# Side-chain edits in a nanobody designed against Nocardia 8-oxo-dGTP diphosphatase

Target, 8-oxo-dGTP diphosphatase from Nocardia: MAREGTQILMINAHDEVLMYLRDDFPHIPYPNMWAIPGGMLEAGETPHDCVIREIKEEMDIALDPNRVVHAMTHERDFGIEHSYATRIELDIEAITLTEGQRLKWFTRDEAAATRLAYADNQVIEEFFEESRHLAELGEA

Starting nanobody: EVQLVESGGGLVQPGRSLTLSCAASGFTVSEFWMGWYRQAPGKQRELVAAIQDGLTHYADSVKGRFTISRDNAKNSIYLQMNSLRPEDTALYYCAAIDEFEPKSYWGQGTQVTVSS

The predicted pose of the binder on its target:
């Protein structure tokens, strides 16, 4: 099964990560749980293009491709997951989501204290454990 | 031809235990978000327990009493239900949800009745 997904750690000047609260529908995985934004690759799409497209579709945000940096790729039981990161400042109160209930900035500690969807607790912790990840993004 | 077949339901006294089984065919359980749902008469279907990538989730009402598990060799998931209460009476469904497509697969359900 050659399924590939992407997600992106959008990180503000305070090193907080943007999370979205998933809808509370019984037919979706992880209903009503916080997750890292992302989506699935389309045919012929690179992971980098995919993550940019998904954020545009979900939040109407045009990410700067030169500032979207690959962080990690994981082999999961359900497929391959590519995690990207970017440094960005957003007024989340002004964003209209096309999926999910709402957005929230999480500190590293808040994320560790919250049971997140998928393997997102692991992804966030792995990202912050290595100083190179933030260094590659630069300062806000 | 995805199929999910539940078994192990029955009538039991309060405080007793049951194990539900769900045998899957047409897909590999480890590749899916797998869950147990239940629906009591006149109530909405609710998530009871779920498992994906070795991570488990439980409804607050069953936490500490129920345990979901997965056996990849038998392509099956299980729900161990301990300390059963009358309010656990429901039709229990096995579900498989495709993470990347908006499809969900459901079994026919197995009845659990907890009564003295």
């Amino acid at each position: 099964m050659a399924r590939e997904g992407t997600q992106i750690l959008m990180i503000n000047a305070h090193d907080e990560v943007l999370m979205y609260l998933r809808d509370d529908f019984p037919h979706i995985p992880y209903p009503n749980m916080w997750a890292i934004p992302g989506g699935m690759l389309e045919a012929g799409e690179t992971p980098h293009d995919c993550v940019i497209r998904e954020i545009k579709e979900e939040m109407d945000i045009a990410l700067d491709p030169n500032r979207v940096v690959h962080a990690m790729t994981h082999e999961r039981d359900f497929g391959i997951e590519h995690s990207y990161a970017t440094r960005i400042e957003l007024d989340i109160e002004a964003i209209t989501l096309t999926e999910g209930q709402r957005l929230k900035w999480f500190t590293r500690d808040e994320a560790a204290a919250t049971r997140l969807a998928y393997a997102d607790n692991q992804v966030i912790e792995e990202f912050f454990e290595e100083s190179r990840h933030l260094a590659e993004l630069g300062e806000a | 031809e995805v199929q999910l077949v539940e078994s192990g339901g029955g009538l039991v006294q309060p405080g007793r235990s049951l194990t539900l089984s769900c045998a899957a065919s047409g897909f590999t359980v480890s590749e899916f978000w797998m869950g147990w749902y239940r629906q009591a008469p006149g109530k909405q279907r609710e998530l009871v327990a779920a498992i994906q990538d070795g991570l488990t989730h439980y409804a607050d009402s069953v936490k500490g009493r129920f345990t979901i598990s997965r056996d990849n060799a038998k392509n099956s998931i299980y729900l161990q239900m301990n300390s059963l209460r009358p309010e656990d009476t429901a039709l229990y469904y096995c579900a498989a949800i495709d993470e990347f497509e908006p499809k969900s697969y459901w079994g026919q359900g197995t009845q659990v009745t907890v009564s003295s």

The site consists mostly of loops. Target Pro26 to Tyr30 meets all three of the nanobody's complementarity-determining regions (CDRs), while target Asp77, Phe78 and Arg115 face CDR2, and target Arg3, Met40 and Tyr118 face CDR3. Numbering runs sequentially along each chain and follows no antibody scheme.

All structures and binding changes are computed, and none is confirmed by measurement. Each mutant is made from and compared with the reference, the best design so far.

## His57Trp + Ile97Trp

The His57Trp + Ile97Trp mutation is predicted to compromise affinity. In the reference, binder His57 rests against target Tyr30, Met33 and Arg115, and binder Ile97 against target His27, Ile28 and Pro29. The mutant cannot be placed reliably. Either tryptophan may be too bulky.

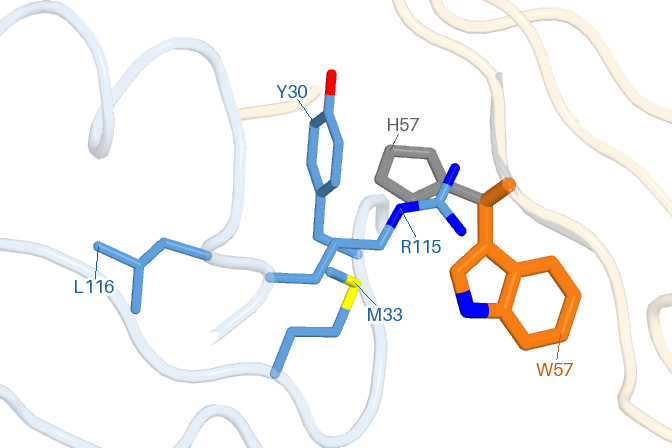
His57Trp overlaid on the reference pose, with the old side chain gray, the new one orange, and target Tyr30, Met33 and Arg115 blue. These views use one predicted model apiece and draw its polar contacts as dashes; some don't hold up in repeat predictions, and the text doesn't count them.

## Trp33Met + Ile97Thr

Put simply, Trp33Met + Ile97Thr is expected to make the binder stick less tightly. Binder Trp33 covers target Pro29 and Tyr30, on the loop that binder Ile97 also touches. The mutant's pose is uncertain, but both edits plausibly withdraw nonpolar surface from this loop.

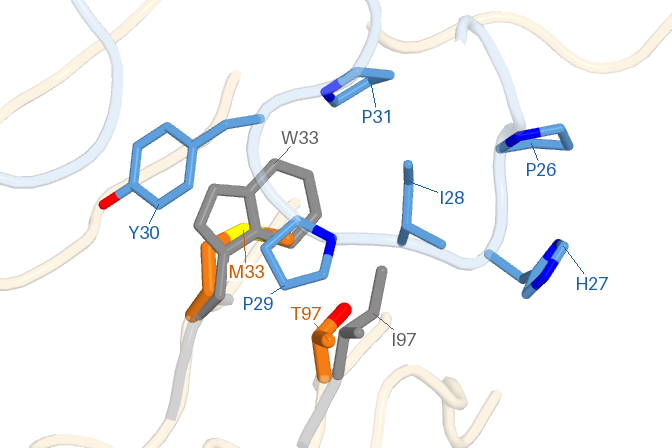
Trp33Met + Ile97Thr overlaid on the reference pose beside target Pro26 to Pro31.

## Ser30Asn + Phe100Tyr

This mutant's affinity is estimated to be lower than the reference's. Binder Ser30 only grazes target Asp77, whereas binder Phe100 lies against target Arg3, Met40 and Phe78. A hydroxyl may be costly in that largely nonpolar patch, although no dependable pose emerges and the edits are not separated.

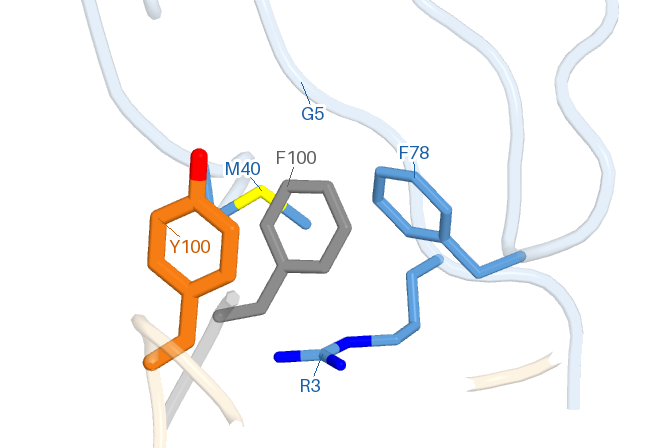
Phe100Tyr among target Arg3, Met40 and Phe78.

## Glu31Asp + Ile97Phe

The Glu31Asp + Ile97Phe mutation lowers predicted affinity. Binder Glu31 makes marginal contact with target Asp77 and Phe78, while binder Ile97 sits directly on the target's His27 to Pro29 stretch. An aromatic ring might fit poorly there, but the new contacts are unresolved.

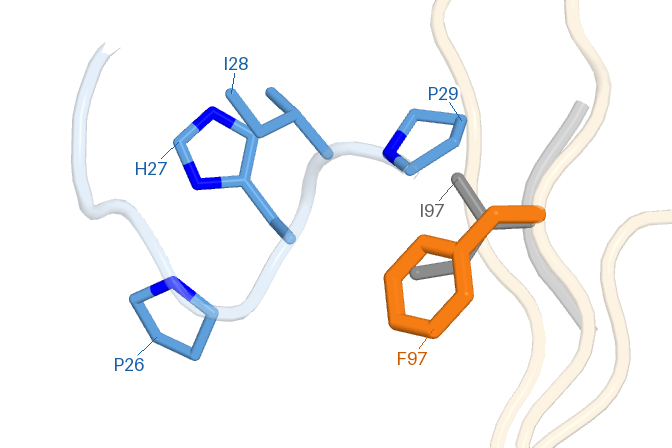
Ile97Phe overlaid on the reference pose beside target Pro26 to Pro29.

## Glu31Ile + Leu55Met

With Glu31Ile + Leu55Met, the binder is predicted to stick about as tightly as before. Binder Ile31 stays peripheral, brushing target Arg3, Asp77 and Phe78. Binder Met55 leans on target Arg115, where the leucine meets target Ala119.

Elsewhere, binder Tyr37, Ile97 and Glu99 lose their packing against target Pro26, Ile28 and Tyr118, respectively. Gains and losses may cancel, and the starting design remains the reference.

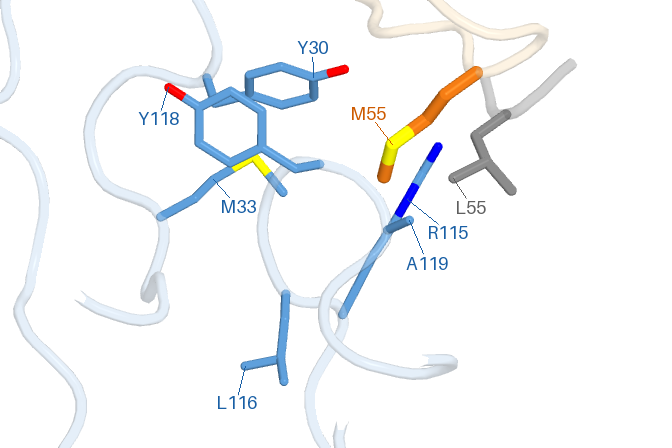
Leu55Met near target Arg115, Tyr118 and Ala119.

## Leu55Ile + His57Ile

The estimated affinity of Leu55Ile + His57Ile falls below the reference's. The original CDR2 residues together cover target Ala119, Tyr30, Met33 and Arg115. Isoleucine branches close to the backbone and may follow this surface less well, though no trustworthy pose is available to show it.

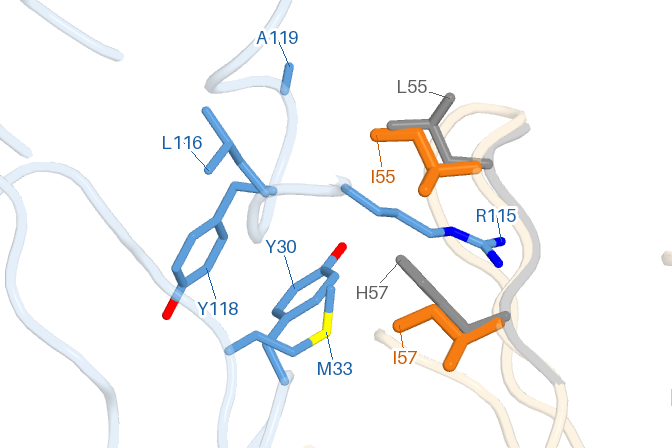
Leu55Ile + His57Ile overlaid on the reference pose near target Tyr30, Met33, Arg115 and Ala119.

## Gln52Asn + Phe100Trp

The Gln52Asn + Phe100Trp mutation weakens computed affinity. Binder Gln52 hydrogen-bonds to target Tyr30 and nestles against both it and target Phe78. The mutant's placement is unclear. Asparagine may be too short for that bond, or tryptophan too large for the patch around target Met40.

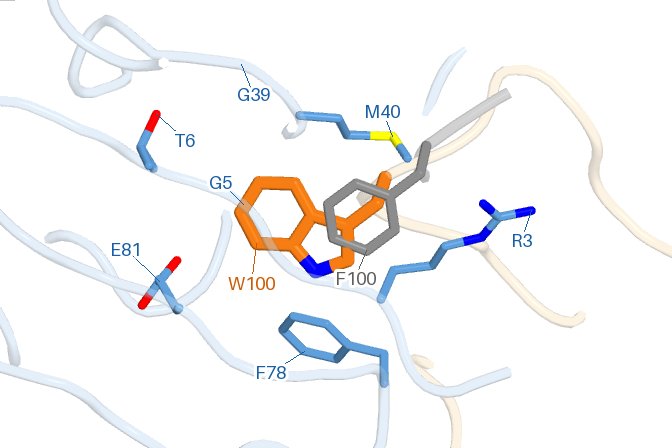
Phe100Trp near target Arg3, Met40, Phe78 and Glu81.

## Gln52Arg

Gln52Arg alone is predicted to make the binder stick less tightly. The arginine's contacts cannot be assigned, but a longer, charged side chain probably struggles to reproduce glutamine's hydrogen bond and fit against target Tyr30 and Phe78.

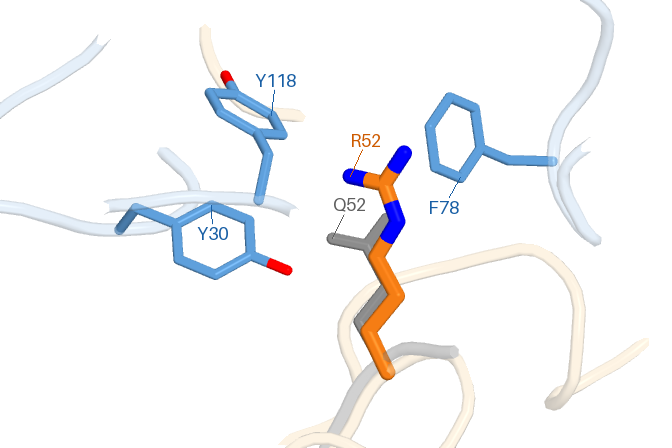
Gln52Arg overlaid on the reference pose among target Tyr30, Phe78 and Tyr118.

## Ile97Tyr + Asp98Tyr

The affinity of Ile97Tyr + Asp98Tyr is estimated to be lower than the reference's. Binder Asp98 forms a salt bridge with target Arg3, which tyrosine cannot retain, and the mutant has no settled pose. Every replacement of binder Ile97 so far accompanies a predicted loss, but always alongside another edit.

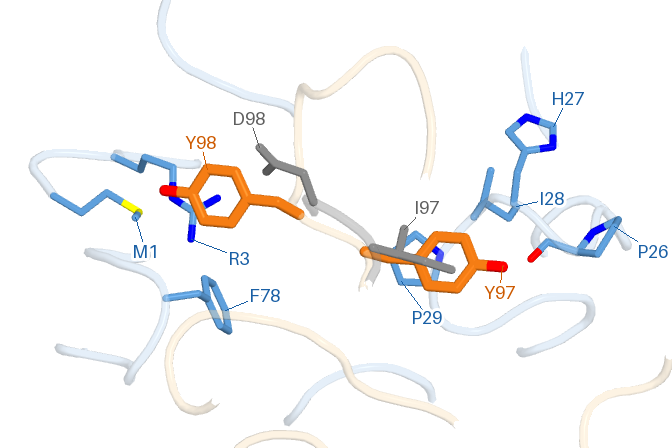
Ile97Tyr + Asp98Tyr overlaid on the reference pose near target Arg3 and Pro26 to Pro29.

## Phe100Met

The Phe100Met mutation is expected to compromise affinity. Methionine is hydrophobic but flexible, and gives no reliable complex. Since the mutants carrying tyrosine or tryptophan here also fare worse, the patch of target Arg3, Met40 and Phe78 may prefer phenylalanine's particular shape.

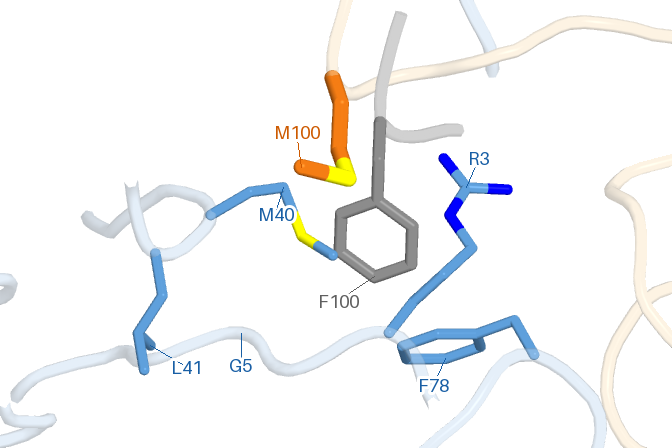
Phe100Met among target Arg3, Met40 and Phe78.

## Ser30Thr + Trp33Tyr

Put simply, Ser30Thr + Trp33Tyr is predicted to make the binder stick far more tightly. Binder Tyr33 preserves tryptophan's packing on target Pro29 and Tyr30 and adds a hydrogen bond to the latter's backbone. Binder Thr30 presses on target Asp77, which serine only grazes, and binder Asp53 gains a salt bridge with target Arg76.

These additions plausibly explain the gain, though neither edit can be credited alone. Both carry forward in the new reference.

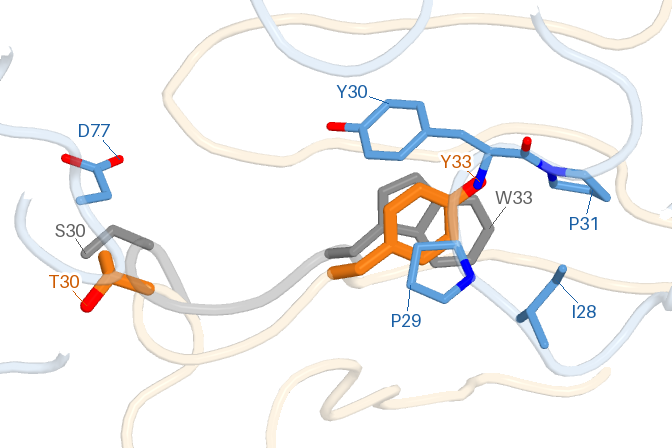
Ser30Thr + Trp33Tyr with target Pro29, Tyr30 and Asp77.

## Asp53Ala + Ser104Thr

This mutant's affinity is estimated to be far below the new reference's. Binder Asp53 pairs with target Arg76 and hydrogen-bonds to the backbone of target Asp77, despite that residue's like charge. An alanine side chain can do neither. Binder Ser104 has no persistent target contact, so Asp53Ala is the likelier cause, though it is not isolated and the pose is uncertain.

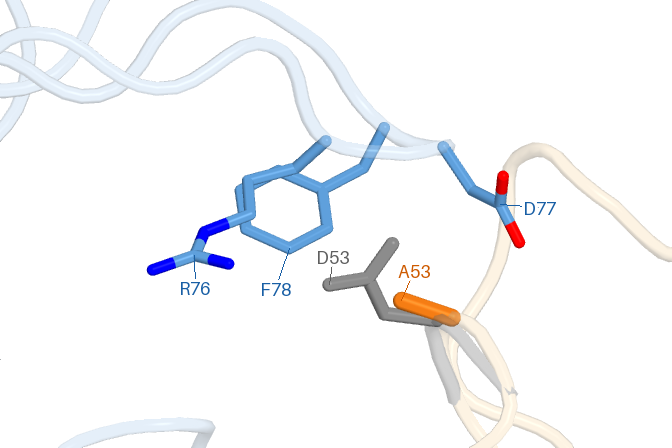
Asp53Ala overlaid on the reference pose beside target Arg76, Asp77 and Phe78.

## Glu99Thr + Ser104Tyr

The Glu99Thr + Ser104Tyr mutation severely compromises predicted affinity. In the current reference, binder Glu99 forms a salt bridge with target Arg22, hydrogen-bonds to target Tyr118, and lies against that ring and target Pro29. Short, neutral threonine probably forfeits much of this. With no credible pose, an effect of the new tyrosine also remains possible.

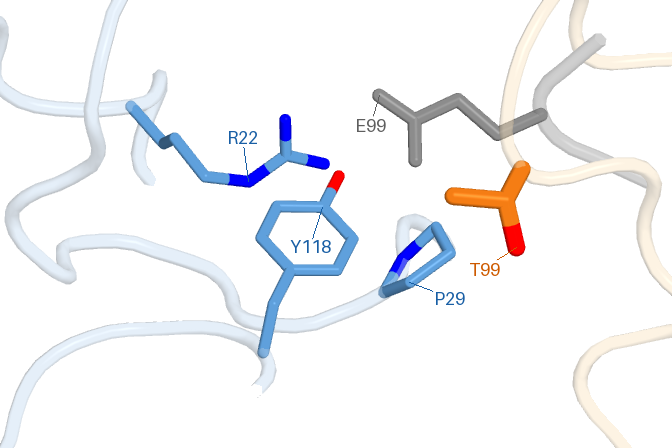
Glu99Thr with target Arg22, Pro29 and Tyr118.

## Thr30His

Thr30His is expected to make the binder stick more tightly. Both side chains rest on target Asp77, so the contacts do not explain the gain. The imidazole may simply complement an acidic neighbor better. This mutant becomes the reference.

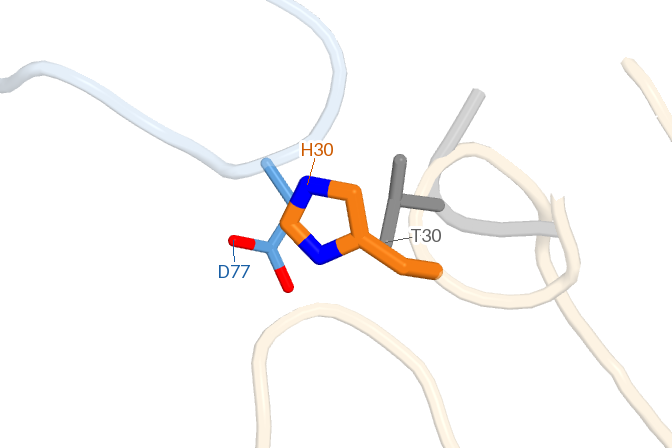
Thr30His beside target Asp77.

## Glu31Met + Pro102Gly

The affinity of Glu31Met + Pro102Gly is estimated to be higher than the reference's. Binder Met31 settles against target Phe78, which glutamate only skims, while binder position 102 has no lasting target contact before or after.

Methionine's reach may matter, since the earlier isoleucine also removes the charge but stays peripheral. Glycine could also help by relaxing CDR3. Both edits carry forward.

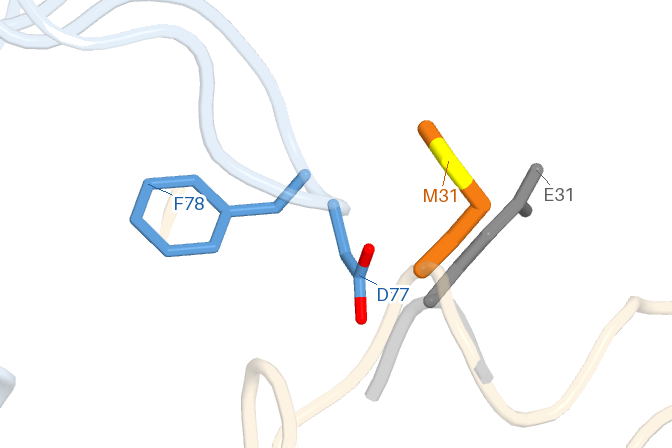
Glu31Met beside target Asp77 and Phe78.

## Asp53Asn + Glu99Arg

The Asp53Asn + Glu99Arg mutation sharply reduces computed affinity. It removes the binder charges that pair with target Arg76 and Arg22, and the incoming arginine may repel the latter. This remains an inference, as the mutant cannot be positioned with confidence.

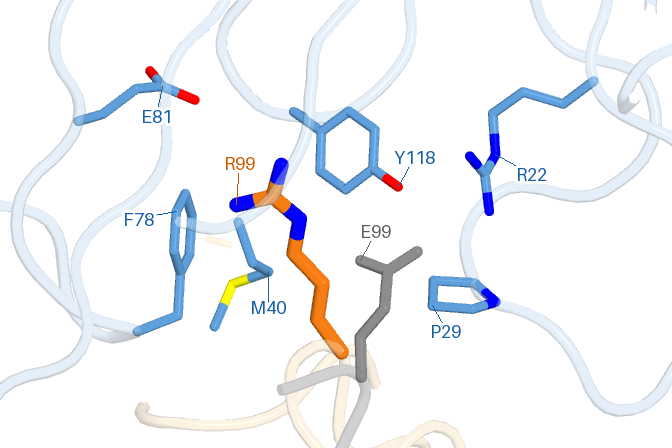
Glu99Arg near target Arg22, Pro29 and Tyr118.

## Tyr33Ile + Gly54Tyr

Tyr33Ile + Gly54Tyr is predicted to make the binder stick far less tightly. Isoleucine lacks the ring and hydroxyl that binder Tyr33 offers target Pro29 and Tyr30. Binder Gly54 lies just within reach of target Asp77, where tyrosine might crowd the interface or distort CDR2. The mutant's contacts are undetermined, and neither edit is kept.

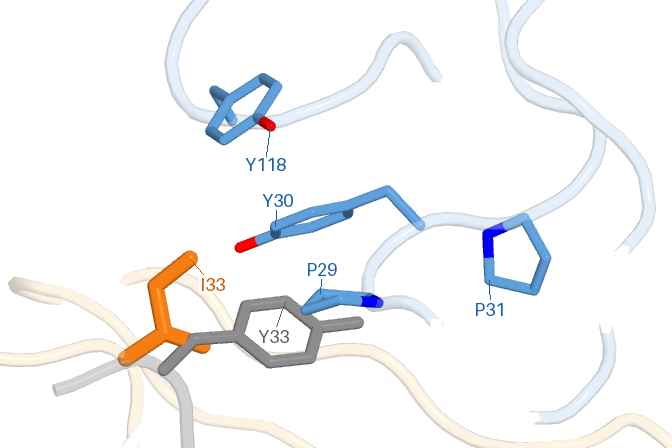
Tyr33Ile near target Pro29, Tyr30 and Pro31.

## The resulting design and the target's preferences

The best design overall carries Ser30His + Glu31Met + Trp33Tyr + Pro102Gly. Its interface is modelled with confidence, and it is predicted to bind far better than the start.

Final nanobody: EVQLVESGGGLVQPGRSLTLSCAASGFTVHMFYMGWYRQAPGKQRELVAAIQDGLTHYADSVKGRFTISRDNAKNSIYLQMNSLRPEDTALYYCAAIDEFEGKSYWGQGTQVTVSS

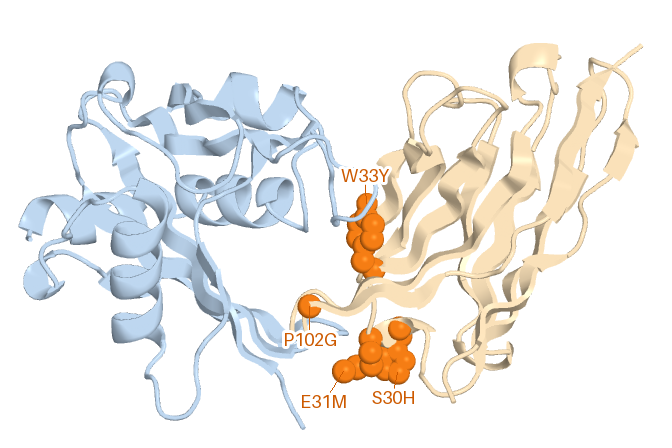
The final complex, with the target pale blue, the binder pale orange, and side chains that differ from the start as orange spheres.

The predictions favor close packing and hydrogen bonding around target Pro29 and Tyr30, supplied by binder Tyr33, Gln52, His57 and Ile97. They also favor binder His30 beside target Asp77, a long nonpolar residue such as binder Met31 on target Phe78, and binder Phe100 against target Arg3 and Met40.

Complementary charges complete the modelled interface. Binder Asp53, Asp98 and Glu99 pair with target Arg76, Arg3 and Arg22, respectively, and the unedited binder Arg70 pairs with target Asp77.

The predictions disfavor mutants that neutralize or reverse those binder acids, place an aromatic residue at binder position 97, remove the ring at 33, or replace binder Gln52, His57 or Phe100. Only the preferences at binder positions 30, 52 and 100 are supported by single edits, so the others are more tentative.